# Mutating a minibinder against a bacterial DUF4267 domain-containing protein

Target sequence: MNKIKDTSLNIARVLIVIGFIIGLKSWWQTISHINDESYTLIPEFTKGKYHAWYHAFREAIGDLSVMTIILILFFGKKSWRTPITWWISFILLIGYYAPFWIGTPFVPQLAAPHLTAELVHLGMAIPPFIGLLIAKKYFNIK

Starting binder: SEEIIKLFKMQQKYAKVRIKIYSKLIKLIEELLKNSDNYSDDDKEDLKEIKEYFKLFKAYAKGELKILKEKEKEEKQ

Predicted structure:
């Protein structure tokens, strides 16, 4: 019976959802920069005053696409969970979360703006990453 | 330059917080493994793998803390 073997997959699914709920709150904060005059570039930049809104929009759509793909794989058809789709999920989650930390020693302005944001980033990243590791066997790895 | 020094100090604080969180997660996993007589071999293997990733993340944060301290000193010169 697959239901007994699916207990760890359900734990992984819960961890994914917890992290993505926190991620949706962060997503909402990002999208709220659009139409916020305080989130603009100074006029001297050649890219235009509102170029920051352009980047906020692209970031928000990209993040949503990552979360959507992960949800499809974890909650969709069993046949979609294969070794390659697990590694795709790994790359997507690392690409989504690693930028919170990998650039800051070199460009200190990339750091979270305050401690609460740093904690939110950890809350977004840790549960889905643990869930991904737990889920490996359901993607036919190991 | 004072603003950059503040950013390096802020990032050191964040790295220290991450080190503490990772250490607590590692200790929790170690406690679960000590009390794991009823766990399946697969569950034990998962716990060991999760522990190794957080050991790696902790080591990265410690290296980051070293780099940030050096950059703060350089900026103060």
């Amino acid at each position: 019976m697959n239901k007994i073997k699916d207990t760890s997959l359900n734990i992984a699914r819960v961890l994914i959802v917890i992290g993505f709920i926190i991620g949706l709150k962060s997503w909402w904060q990002t999208i709220s920069h659009i139409n916020d005059e305080s989130y603009t570039l100074i006029p001297e930049f050649t890219k235009g005053k509102y170029h920051a809104w352009y980047h906020a929009f692209r970031e928000a759509i990209g993040d949503l696409s990552v979360m959507t793909i992960i949800l499809i794989l974890f909650f969709g058809k069993k046949s979609w969970r294969t070794p390659i789709t697990w590694w795709i999920s790994f790359i997507l989650l690392i690409g989504y979360y690693a930028p919170f930390w990998i650039g800051t020693p070199f460009v200190p302005q990339l750091a979270a703006p305050h401690l609460t944001a740093e904690l939110v980033h950890l809350g977004m990243a840790i549960p889905p990453f643990i869930g991904l590791l737990i889920a490996k066997k359901y993607f036919n790895i190991k | 330059s004072e603003e950059i020094i503040k950013l390096f100090k802020m990032q050191q604080k964040y790295a220290k917080v991450r080190i503490k969180i990772y250490s607590k997660l590692i200790k929790l996993i170690e406690e679960l493994l000590k009390n794991s007589d009823n766990y399946s071999d697969d569950d034990k293997e998962d716990l060991k793998e999760i522990k190794e990733y957080f050991k790696l993340f902790k080591a990265y944060a410690k290296g980051e803390l070293k780099i940030l301290k050096e950059k703060e000193k350089e900026e103060k010169q």

All structures and outcomes here are computed predictions, with no affinity measurements behind them.

## 1. Q11M, D46E, Y53L

On the binder's first helix, Q11 hydrogen-bonds to target T104 and P108. On its second, D46 forms a salt bridge with target K137, and Y53 packs against target F129 and L133.

The modelled interface deteriorates, so the starting design remains the incumbent. E46 and L53 keep their partners, but M11 can only pack. Losing the glutamine's hydrogen bonds is a plausible cause, though not an isolated one.

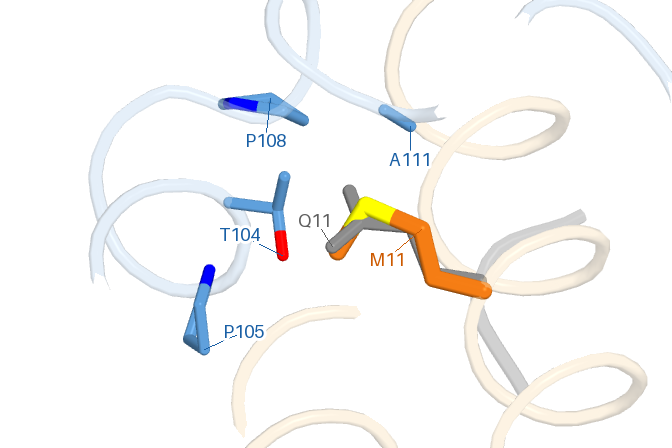
Q11M beside target T104, P108 and A111, with the old side chain gray, the new one orange and target residues blue. Dashes in these pictures mark polar contacts in a single prediction; the discussion ignores those that don't recur across predictions.

## 2. E49G, F57V, Y60L

Along the binder's second helix, E49 pairs with target K136, F57 rests on target F129, and Y60 grazes target W101 and I102.

The modelled interface deteriorates sharply, leaving no reliable placement for the binder. Glycine may weaken the helix, and valine may fall short of the target's F129.

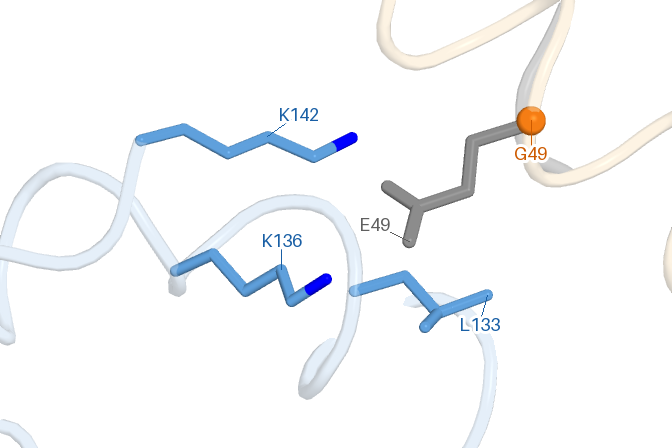
E49G near target L133 and K136, overlaid on the incumbent's pose.

## 3. I67F

Binder I67, late in the second helix, only brushes target P105.

The modelled interface holds steady, and the incumbent stays. The ring reaches target P105 and F106, but binder K71 loses its hold on that proline, perhaps cancelling the gain.

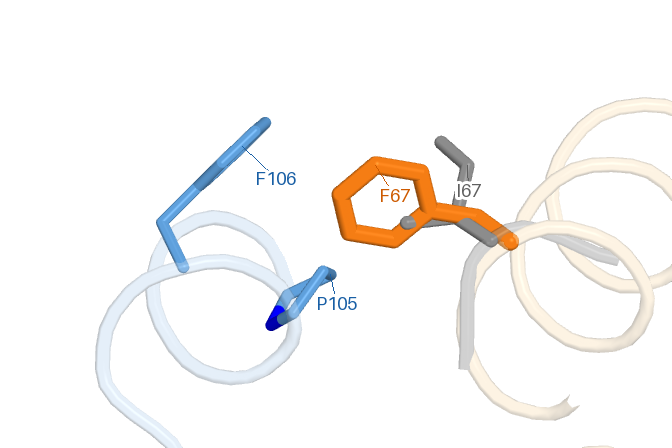
I67F beside target P105 and F106.

## 4. F8M, R18Q, F57L

In the binder's first helix, F8 touches target P108, while R18 lies against target W101 and L122 and forms a salt bridge with E118. Binder F57 meets target F129.

Here the modelled interface deteriorates badly. M8 keeps its contact, Q18 trades the salt bridge for a hydrogen bond and leaves target W101, and L57 finds no stable partner. Reduced packing on both helices may be responsible.

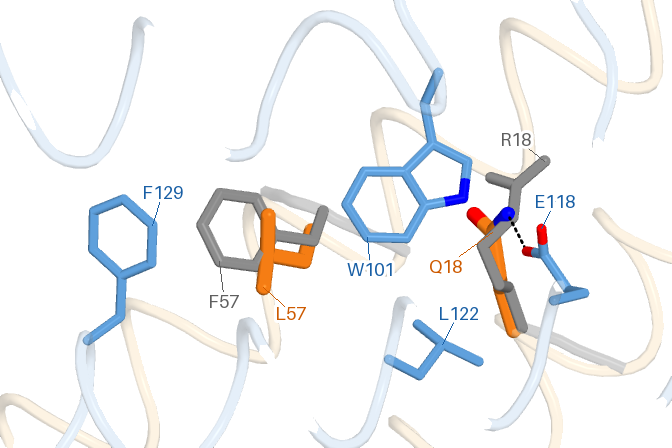
R18Q and F57L with target W101, E118, L122 and F129.

## 5. F8W, R18F, F54V

Binder F8 sits on target P108, R18 spans target W101, E118 and L122, and F54 covers target I126 and I130.

The modelled interface deteriorates so far that no dependable pose emerges. A rigid ring may fit poorly where flexible arginine lay, but any of the three mutations could contribute.

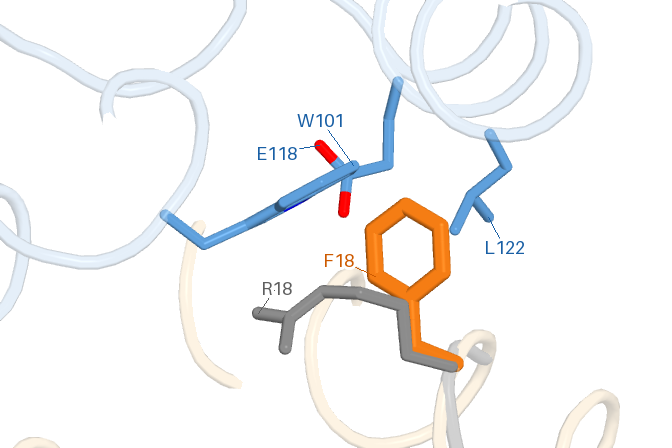
R18F near target W101, E118 and L122, overlaid on the incumbent's pose.

## 6. L7Y

Near the binder's amino terminus, L7 packs on the target loop at P108 and Q109.

The modelled interface is essentially unchanged, and the mutation is dropped. Tyrosine touches the same residues, while binder Q11 moves its hydrogen bonding to the backbone of target A112. This edge seems to accept extra bulk without rewarding it.

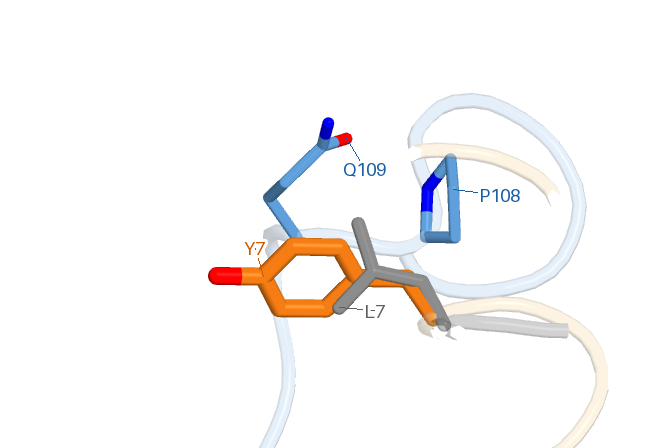
L7Y against target P108 and Q109.

## 7. K71A

Toward the end of the second helix, binder K71 leans on target P105.

Shortening it leaves the modelled interface about the same, and the incumbent stands. Alanine makes no lasting contact, suggesting that the lysine contributes little.

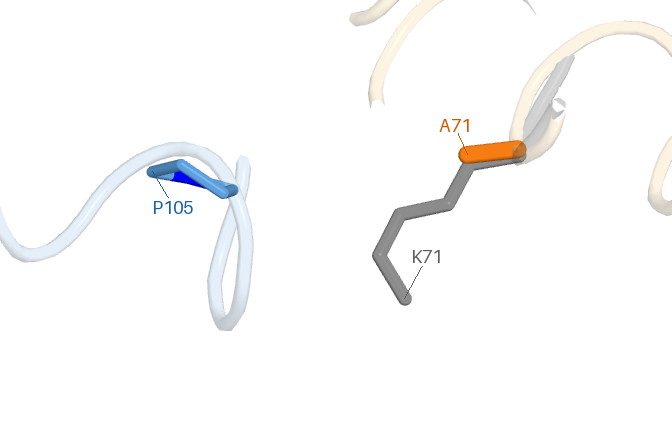
K71A near target P105.

## 8. Y22R, F57Y, K71R

Binder Y22, F57 and K71 pack against target L122, F129 and P105, respectively.

A large deterioration of the modelled interface follows. Both arginines barely reach the target, while Y57 retains its partner. A new charge and a hydroxyl may both be unwelcome beside greasy target side chains.

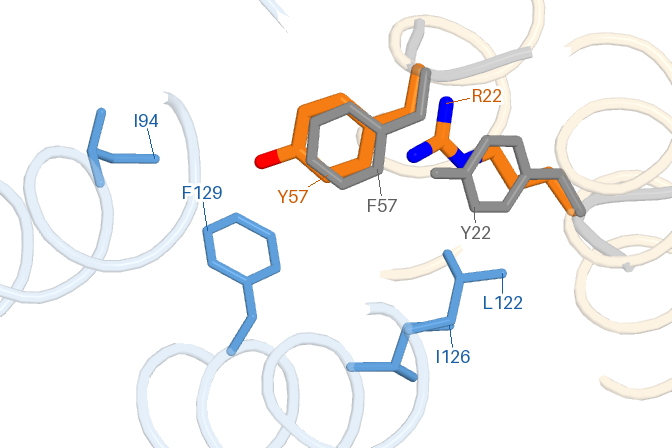
F57Y and Y22R with target I94, L122, I126 and F129.

## 9. F54L

Binder F54, midway along the second helix, covers target I126 and I130.

The modelled interface shows no real change, so phenylalanine stays. L54 loses steady contact, but binder I50 picks up target I134, which may compensate.

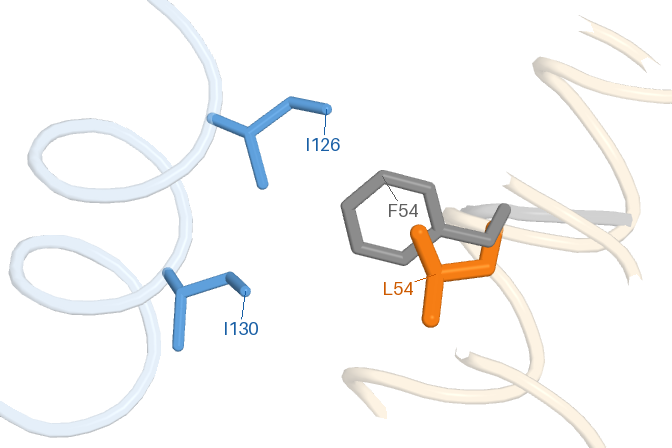
F54L near target I126 and I130.

## 10. K13I, I50W, Y53W

Binder K13 skims target L115. On the other helix, I50 contacts target I130 and L133, and Y53 contacts target F129 and L133.

The modelled interface deteriorates markedly. I13 makes no stable contact, W50 exchanges target I130 for I134, and W53 adds target F90. Two tryptophans a turn apart may be too bulky for the helix to seat well.

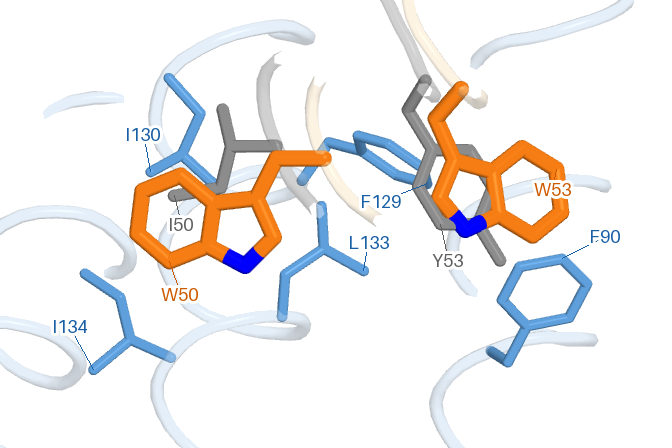
Y53W and I50W among target F90, F129, I130, L133 and I134.

## 11. Y60M

Binder Y60 lies at the fringe of target W101 and I102.

With methionine, the modelled interface is neither better nor worse, and the incumbent is kept. M60 has no steady partner, so the ring appears dispensable in this design.

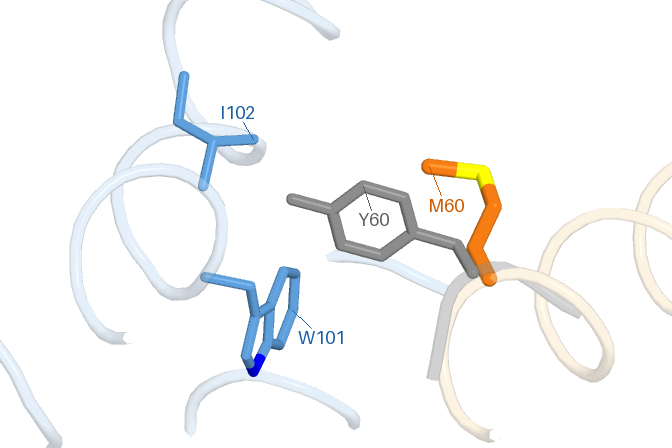
Y60M near target W101 and I102.

## 12. E49L

Binder E49 forms a salt bridge with target K136.

The modelled interface fares about as before, and the mutation is not adopted. The pose shifts, bringing L49 onto target W87 and binder M10 onto target P113 and H114. New packing may offset the lost charge pair.

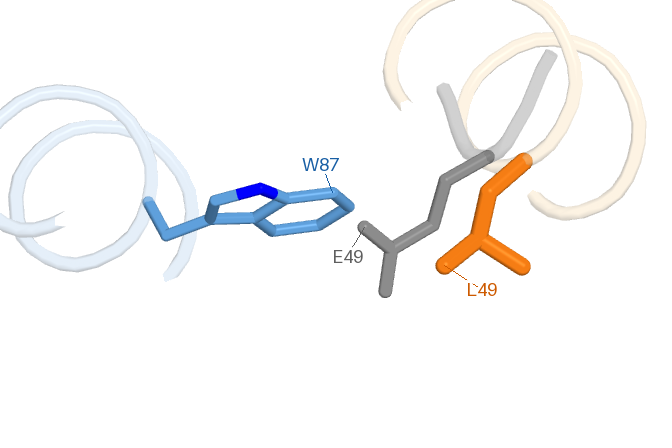
E49L beside target W87, with the old binder overlaid on the new pose.

## 13. I4Y, R18L, Y53F

Binder I4 grazes target P108 and Q109, R18 engages target W101, E118 and L122, and Y53 rests on target F129 and L133.

The modelled interface deteriorates severely, and the binder's position becomes uncertain. As in mutant 5, a nonpolar residue replaces arginine near the target's E118, a possible shared cause.

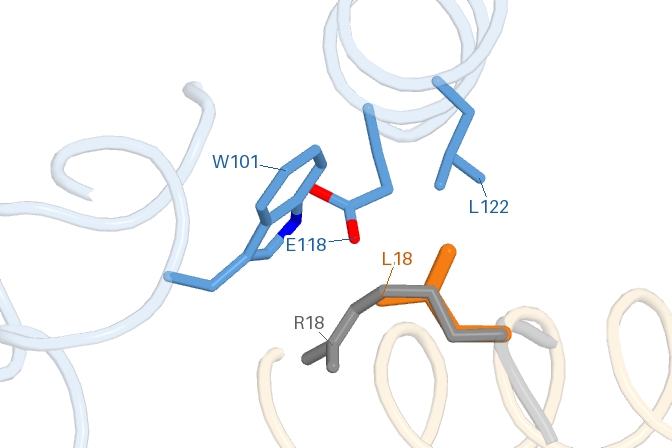
R18L near target W101, E118 and L122, overlaid on the incumbent's pose.

## 14. L25F, Y60R, E64K

Binder L25 packs on target I126, Y60 brushes target W101 and I102, and E64 hydrogen-bonds to target T104 while touching P105.

The result is a steep deterioration of the modelled interface, with no trustworthy pose. Two positive charges now adjoin an uncharged patch of the target, and F25 may crowd its site.

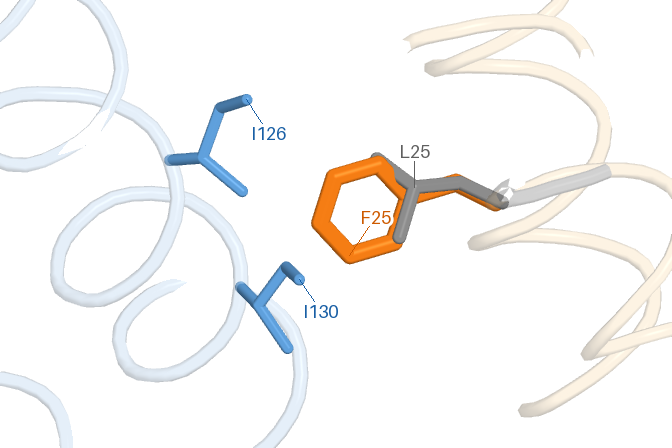
L25F near target I126 and I130, overlaid on the incumbent's pose.

## 15. R18E, D46R, E64L

Binder R18 and D46 form salt bridges with target E118 and K137, respectively, and E64 hydrogen-bonds to target T104.

Despite two charge reversals, the modelled interface stays level, and the incumbent remains. E18 and R46 lie near like charges, target E118 and K136, but E18 hydrogen-bonds to target W101 and L64 packs on target P105. Neither salt bridge seems indispensable, although the mutations could mask one another.

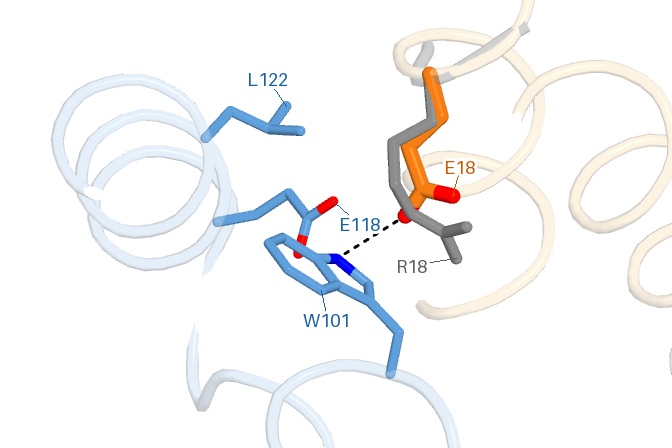
R18E with target W101, E118 and L122.

## 16. E64S

Binder E64 hydrogen-bonds to target T104 and packs on P105.

The modelled interface improves, and this mutant becomes the incumbent. Serine gives up the hydrogen bond but keeps the proline contact. Binder Q11 switches to the backbone of target A112, and M10 reaches target P113. Similar shifts brought no gain in mutant 12, so the benefit more likely comes from having a small, uncharged residue against the target helix.

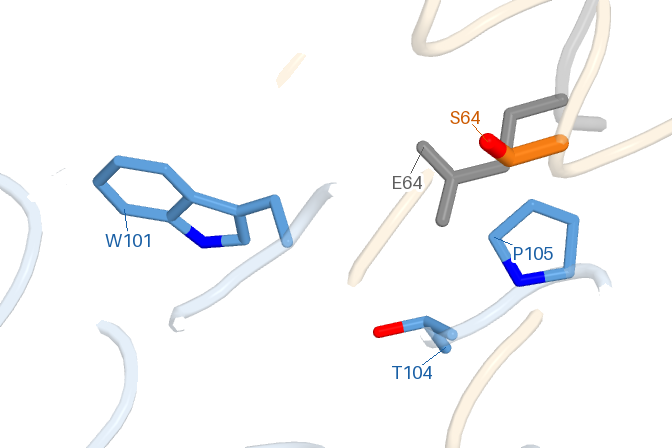
E64S beside target W101, T104 and P105.

## 17. Y14L, I67F, K71Y

Binder Y14 packs on target H114, L115 and E118 and hydrogen-bonds to the L115 backbone. I67 touches target P105, while K71 barely reaches target P105 and F106.

The modelled interface improves, and all three mutations join E64S in the incumbent. L14 loses the hydrogen bond but adds target A112. F67 covers target P105 and F106, and Y71 packs on target P105 and P108 while hydrogen-bonding to the P105 backbone. Aromatic rings stack well on prolines, which may explain the gain. I67F alone was neutral earlier, and no single mutation can take the credit.

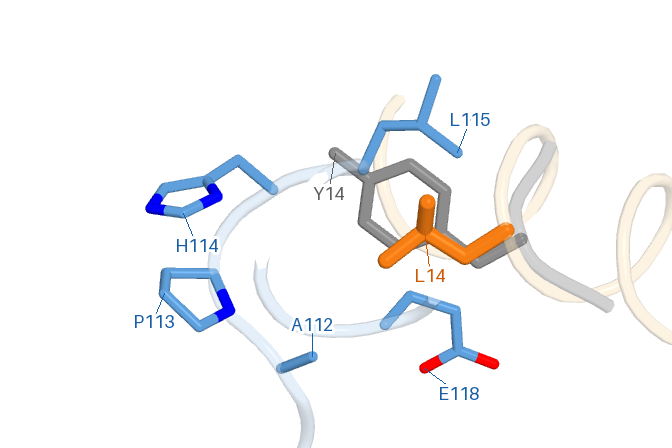
Y14L among target A112, H114, L115 and E118.

## 18. Q11I, Y22K, D42N

Binder Q11 now packs on target A111 and hydrogen-bonds to the A112 backbone. Y22 skims target L122 and I126, and D42 skims target K137 and K142.

The modelled interface deteriorates drastically, with no convincing pose, and the mutant is discarded. Like methionine in mutant 1, isoleucine lacks the glutamine's hydrogen-bonding amide, while K22 repeats the positive charge tried in mutant 8. Either could matter.

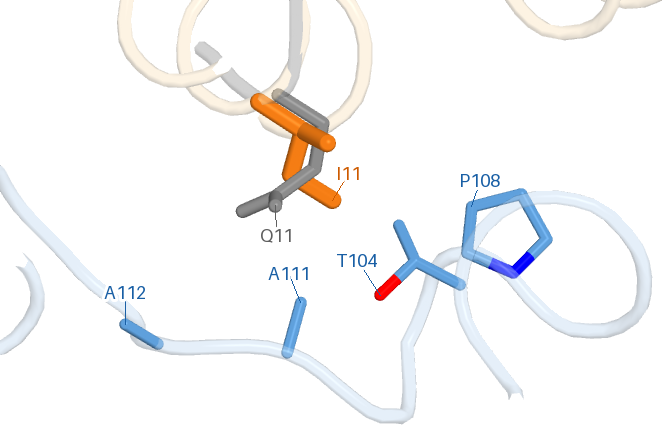
Q11I near target T104, P108, A111 and A112, overlaid on the incumbent's pose.

## 19. L14V, I21V, Y60R

Binder L14 nestles among target A112, H114, L115 and E118, and I21 grazes target L119 and L122. Y60 now packs on target I102 and P105 and hydrogen-bonds to the I102 backbone.

Once these change, the modelled interface deteriorates greatly and no reliable pose remains. The shorter valines may leave gaps, and arginine again faces an uncharged surface, as in mutant 14.

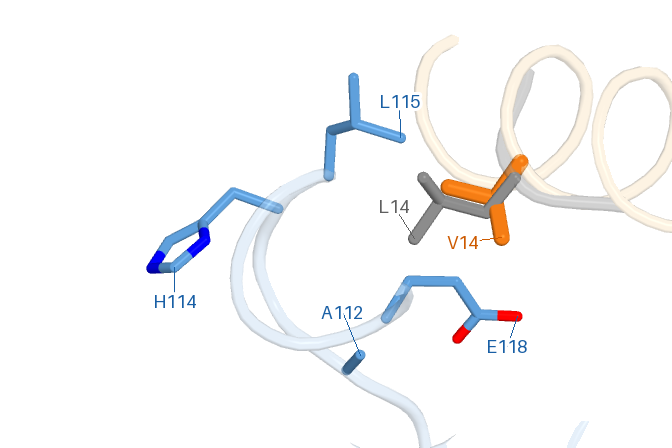
L14V near target A112, H114, L115 and E118, overlaid on the incumbent's pose.

## What the target favors

The best design is mutant 17, carrying Y14L, E64S, I67F and K71Y. Its modelled interface is confidently placed and greatly improved over the start.

Final binder: SEEIIKLFKMQQKLAKVRIKIYSKLIKLIEELLKNSDNYSDDDKEDLKEIKEYFKLFKAYAKGSLKFLKEYEKEEKQ

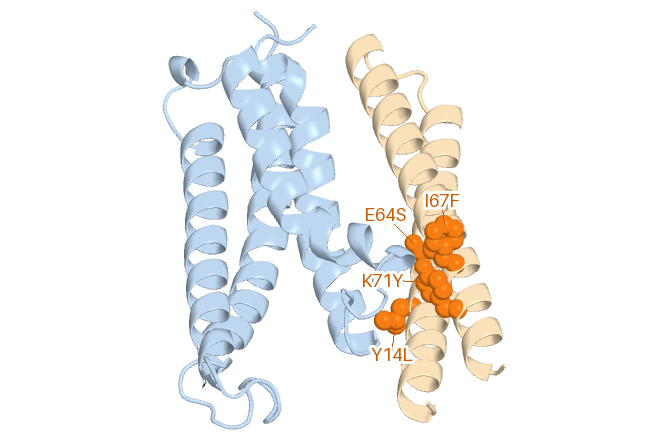
The final complex, with the target pale blue, the binder pale orange and side chains that differ from the start as orange spheres.

The predictions favor two helices presenting mostly nonpolar side chains. Around target P105, F106 and P108, they prefer a small, uncharged residue at binder position 64 and accommodate aromatic rings at 67 and 71. Along target A111 to L122, they favor glutamine at binder 11 to bond with the backbone, leucine at 14, and a long side chain with a polar tip at 18.

The target's hydrophobic stripe of I126, F129, I130 and L133 is served by binder L25, I50, Y53, F54 and F57. Position 54 tolerates leucine, whereas every mutant altering 53 or 57 fares worse, though always alongside other mutations. Binder D43, D46 and E49 pair with the target's nearby lysines, but the bridges tested at 46 and 49 appear replaceable.

The predictions disfavor mutants with nonpolar residues at binder 11 or 18, positive charges at 22, 60 or 64, or paired tryptophans at 50 and 53. These warnings all come from combined mutations, so each is tentative on its own.